# Design review: a minibinder against a sea cucumber SCAN box protein

The starting design was an 83-residue minibinder that laid two helices and their connecting loop against a mostly helical site on a SCAN box domain-containing protein from Holothuria leucospilota. Every structure and binding effect described here was computed, not measured.

Target sequence: MTINCVPEDRWVHWLVPQLCGKAQEAYNRLALEDLQDYQKVKSAILEKYQLDADAYRMKFRSSKRREGQTYKEWITHIGDMFDKWMKTSGVNNVCSEMRDVLILEHAFNMLPQDLSIKLRESNPPTAKILADRADDYEVASLAIKGKFHGSQSRSLDLVHADEI

Starting binder: SMSLKEMFPRILRVVAEYIFGGAENPEDELSGGEVMEILKHLDTLYEISQSKGPDARPRFRATFEKLLAASPPKLRRRILAAV

A model of the two together, with the target as the first chain:
């Protein structure tokens, strides 16, 4: 059933096709004459929705920001997975404040520890603001790293090493 | 004219194809709550289609209207086209 031998973020796409494959398998067993068997079709529909909800839950819970992906893009992505998870589970009304609380909790859990601590201190009120601040921090961090990597000791305005 | 026993499988096929074929837009995707309500009405339509009572057709029509009301616009149009 659930196998946790590998990093979760690397194997999510692996697990999701398996879950979709089981739902597709159930549907593929419906021959044309089985479509006239209402109870079989009903059971296949119910199974699909349980498997789809599980797949979106796994995608939401396992998603980490990828190299090259902005935090804005990542936060939009996990928000989409959360919304699909809620929809397939039959949760029709999640207010925006609840949505942000849950998305922020997941985002903080998946952020690098130092970044997570820094952004928690600023107490972002929404997931969008968290994403904006995370992207701003990454731009600033790359600028500092580029300055130290490309800088050899010369008569320039140096940034203190302890400011990294 | 189409019998209820003939009409129900057509409705069921449209609903099943919509669910398993996947929605192109997120707004067309059925929620779990919508699916449960649609299945409730399909249960009733199925039972009526198996009955022989003189009130079967008006009961079927009344439940069919509830099914349409529970369906998003694209599914509703496809159901109407099939009957």

Binder F8 and L12 in helix 1, and L42, D43 and Y46 in helix 2, surrounded target Y38. Binder I19, F20 and L39 converged on target I45, while the loop hydrogen-bonded through its backbone to target Y49 and K87. Each candidate below was made from the incumbent, the best design up to that point.

## F8M

Binder F8 rested against target Y38. Following F8M, the binder was predicted to bind about as strongly as before. Methionine kept that contact in a shifted pose, suggesting that a flexible hydrophobic chain could replace the ring. The swap was not retained.

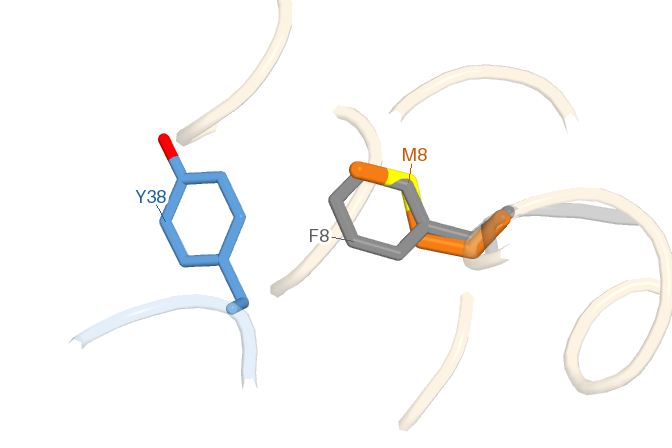
F8M beside target Y38, with the old binder overlaid on the new pose, the old side chain gray, the new one orange and target residues blue. Here and below, any dashes link polar atoms that lie close in one sampled model; the description keeps to bonds found in a majority of the models.

## L39A

Binder L39 touched target K42, I45 and L46, and its backbone hydrogen-bonded to target Y38. With L39A in place, predicted engagement was worse than the incumbent's. No reliable pose emerged, perhaps because alanine was too short to cover this patch.

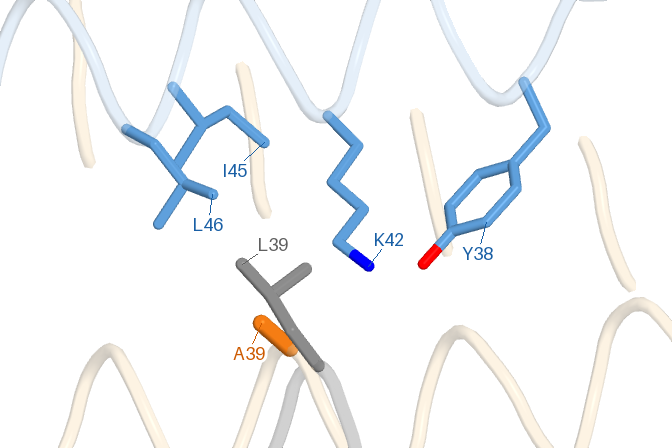
L39A beside target Y38, K42, I45 and L46.

## R13L/E27K

Binder R13, in helix 1, grazed target L35, while loop residue E27 had no lasting contact. The prediction for R13L/E27K: essentially no change in binding. The pose moved and the new leucine met target W11, but the pair brought no net benefit and was dropped.

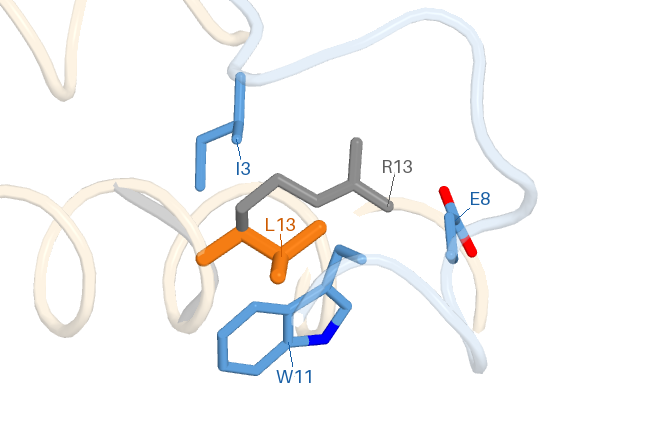
R13L near target I3, E8 and W11, with the old binder overlaid on the new pose.

## F20N

Binder F20, in helix 1, lay against target Y27, A44, I45 and K48. F20N probably impaired binding, according to the prediction. The binder could not be placed with confidence; a small polar amide likely made a poor substitute for the ring.

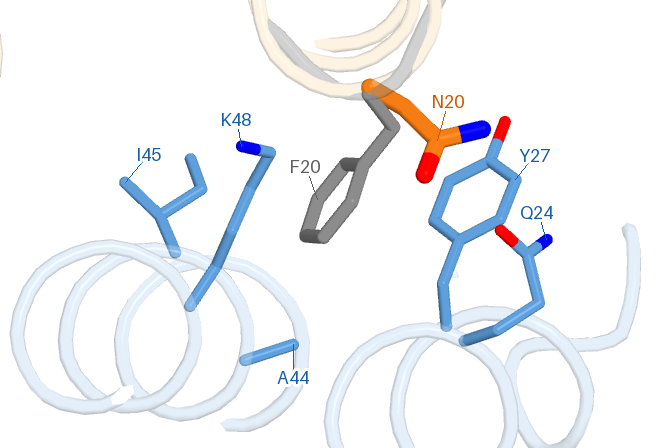
F20N overlaid on the earlier pose, with target Q24, Y27, A44, I45 and K48.

## F8E

This swap put a charge where binder F8 met target Y38. All told, the F8E variant was predicted to bind far more weakly. It had no dependable pose, plausibly because burying a carboxylate in hydrophobic packing is costly.

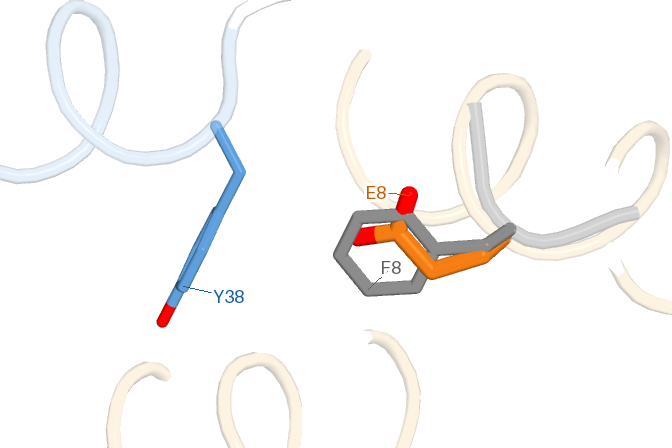
F8E overlaid on the earlier pose, with target Y38.

## F20V

Valine replaced the binder ring that contacted target Y27, A44, I45 and K48. On a computational pass, F20V seemed to hurt binding badly. Its placement was uncertain, and hydrophobicity without the ring's reach appeared insufficient.

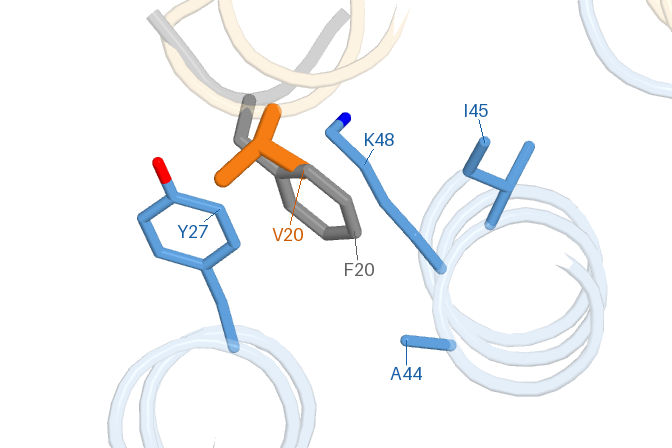
F20V overlaid on the earlier pose, with target Y27, A44, I45 and K48.

## F20W

Tryptophan enlarged the same ring, facing target Y27, A44, I45 and K48. Following F20W, modelled binding was about as strong as before. The indole kept those partners and added target L15 as the pose adjusted, so the site apparently tolerated a larger aromatic. The starting design remained the incumbent.

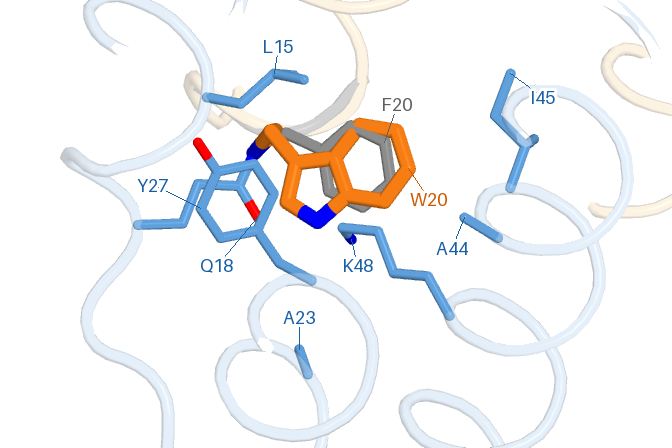
F20W with target L15, Q18, A23, Y27, A44, I45 and K48, the old binder overlaid on the new pose.

## E29Y/L42W

In the binder's loop, the E29 backbone hydrogen-bonded to target K87; in helix 2, L42 touched target Y38. With E29Y/L42W in place, predicted engagement was far worse than the incumbent's. No trustworthy pose resulted. Tryptophan may have crowded target Y38, but neither swap was tested alone.

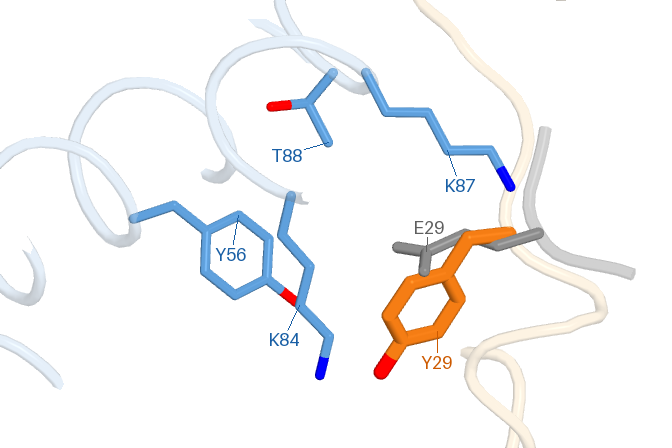
E29Y overlaid on the earlier pose, with target Y56, K84, K87 and T88.

## E27Y/L30W

Both swaps fell in the binder's loop, where E27 lacked a steady partner and the L30 backbone hydrogen-bonded to target Y49. E27Y/L30W: a much worse predicted binder. The complex was left unresolved. The added bulk may have distorted the loop, though either swap could have been responsible.

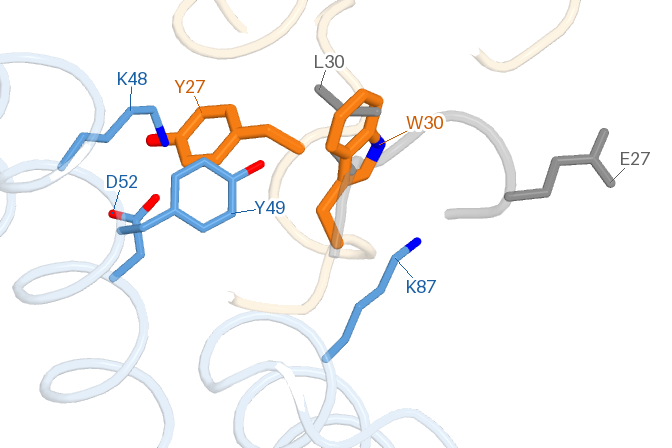
E27Y/L30W overlaid on the earlier pose, with target K48, Y49, D52 and K87.

## F20Y

This swap added a hydroxyl to the binder ring lying against target Y27, A44, I45 and K48. F20Y probably improved binding, as modelled, and became the incumbent. Tyrosine contacted target A26, Y27, L30 and K48 and hydrogen-bonded to the target's A44 backbone. The gain likely came from adding a polar anchor while preserving aromatic packing.

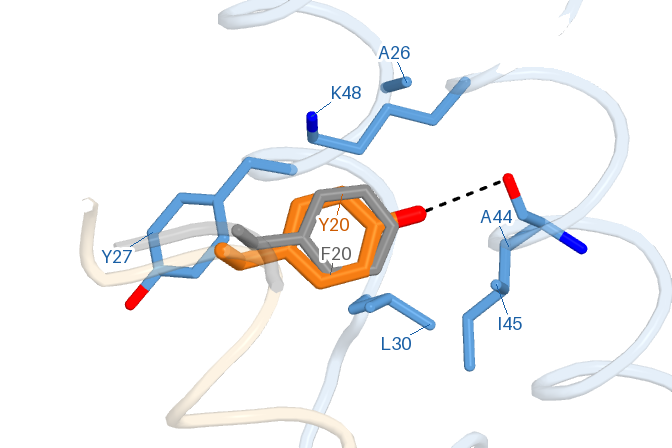
F20Y beside target A26, Y27, L30, A44, I45 and K48.

## Y20I

Isoleucine replaced binder Y20, which bonded to target A44 and lay against target A26, Y27, L30 and K48. All told, the Y20I variant was expected to bind more weakly. It touched target Y27, A44 and I45 without the hydrogen bond. Binder I19 also lost target K48, and binder L39 lost target Y38 and K42, suggesting that the loosening spread.

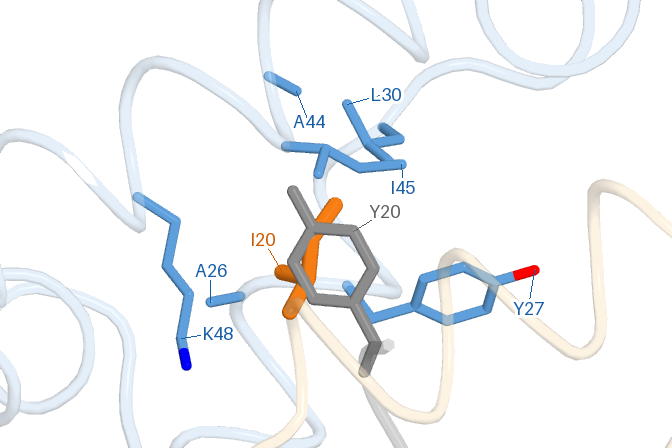
Y20I beside target A26, Y27, L30, A44, I45 and K48.

## Y20L

Leucine replaced the same tyrosine, with its ring on target Y27 and its bond to target A44. A quick look at the prediction for Y20L: it seemed to hurt binding. Leucine reached target A44, I45 and K48. Binder E17 gained target L15, and binder I19 traded target K48 for Y49, but this apparently could not make up for the ring and hydroxyl.

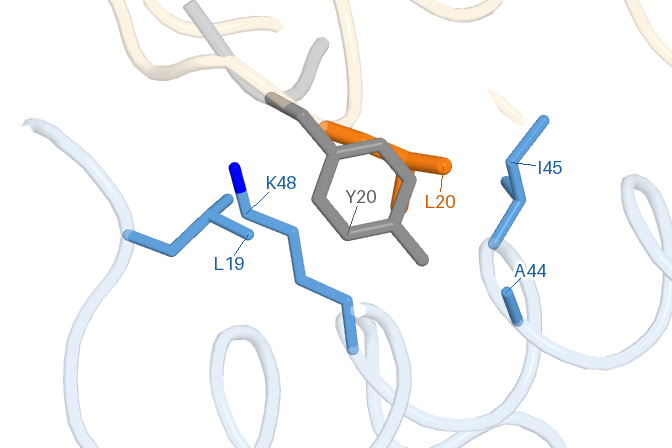
Y20L with target L19, A44, I45 and K48, the old binder overlaid on the new pose.

## I19Q

Binder I19, in helix 1, sat against target I45 and K48. Following I19Q, the binder was predicted to bind more weakly. Glutamine kept only target K48, the pose shifted, and binder L30 and L39 lost their backbone hydrogen bonds. New contacts, including a bond from binder E29 to target Y56, seemingly did not offset the lost hydrophobic fit.

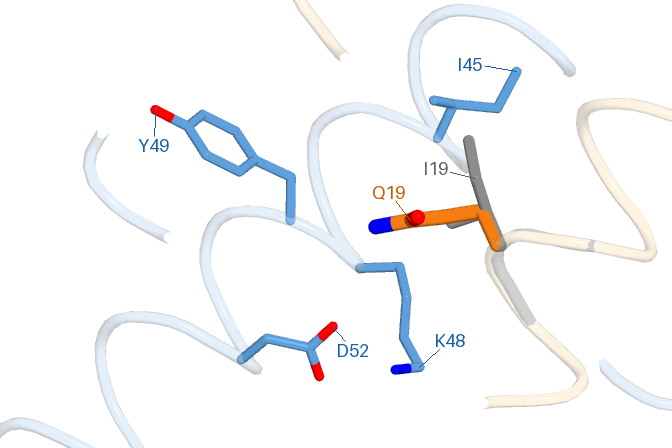
I19Q with target I45, K48, Y49 and D52, the old binder overlaid on the new pose.

## F8W

Here binder F8, against target Y38, became tryptophan. With F8W in place, computed engagement fell far below the incumbent's. No convincing pose was found. Since methionine had been tolerated, the indole was possibly too bulky.

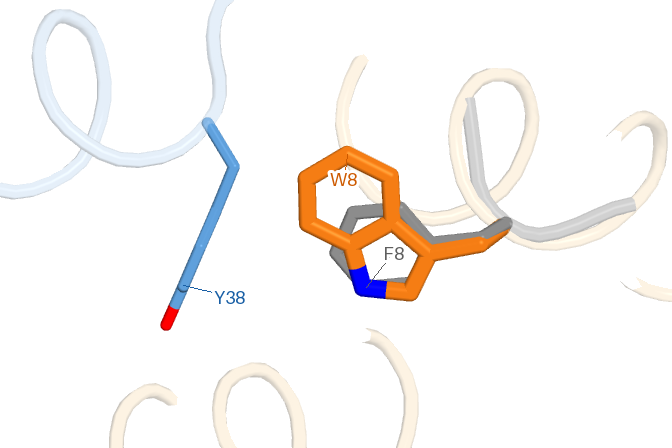
F8W overlaid on the earlier pose, with target Y38.

## I19L

This swap moved a branch in the binder side chain touching target I45 and K48. I19L: a far worse binder in the prediction. Leucine retained only target I45, and in the altered pose binder P26 and L30 lost their backbone bonds to target K87 and Y49. Isoleucine's shape may have helped keep the loop seated.

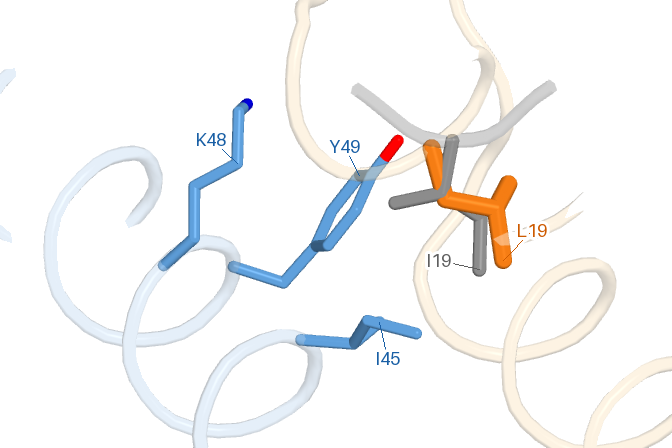
I19L beside target I45, K48 and Y49.

## L39F

Binder L39, in helix 2, covered target K42, I45 and L46, with a backbone bond to target Y38. By the computed result, L39F probably improved binding, and it joined F20Y in the incumbent. Phenylalanine pressed against target Y38, K42 and I45, without the backbone bond. Binder Y20 gained target I45, while binder M36 lost target L46. Given the alanine result, fuller hydrophobic coverage was the likely benefit.

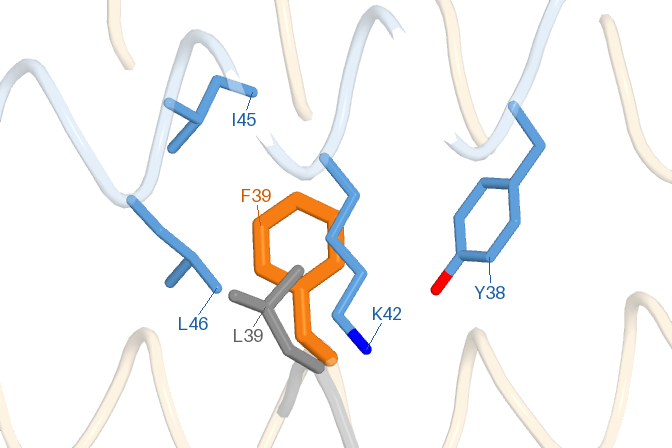
L39F beside target Y38, K42, I45 and L46.

## S31G/G33A

Binder S31, in the loop, leaned on target K87, and binder G33, in helix 2, only brushed target G90. All told, the S31G/G33A variant was predicted to bind more strongly, and both swaps were kept. In the shifted pose, glycine just skimmed target Y49 and K87, while alanine settled against target G90. A freer turn or a steadier helix could have helped, but the swaps were not separated.

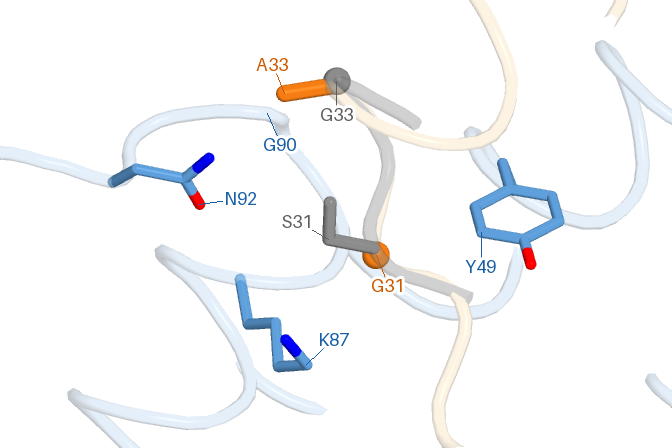
S31G/G33A beside target Y49, K87, G90 and N92.

## F20Y/S31G/G33A/L39F and what the target favors

The best design carried F20Y/S31G/G33A/L39F. Its predicted binding was far better than the starting design's, and its interface was confidently modelled.

Final binder: SMSLKEMFPRILRVVAEYIYGGAENPEDELGGAEVMEIFKHLDTLYEISQSKGPDARPRFRATFEKLLAASPPKLRRRILAAV

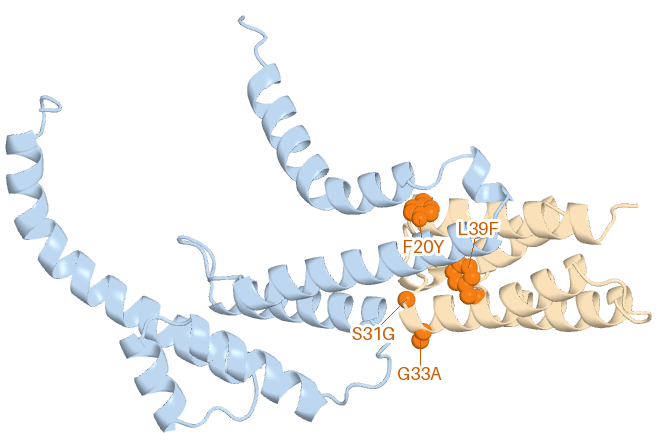
The final complex, with the target pale blue, the binder pale orange and the side chains changed from the start as orange spheres.

The predictions favored a close hydrophobic fit around target Y38 and I45. Binder F8, L12, F39, L42 and Y46 enclosed target Y38, while binder D43 hydrogen-bonded to it and formed a salt bridge with target K42. Binder position 39 did best with phenylalanine, 8 with phenylalanine or methionine, and 19 with isoleucine. Position 20 favored an aromatic, especially tyrosine, although in the final pose that ring lay on target I45 and K48 and its bond to target A44 was no longer seen.

Around the loop, the backbones of binder L30 and G32 held target Y49 and K87, and the predictions favored glycine at 31 together with alanine at 33. They disfavored glutamate or tryptophan at 8, glutamine or even leucine at 19, nonaromatic residues at 20, alanine at 39, and the bulky pairs E29Y/L42W and E27Y/L30W.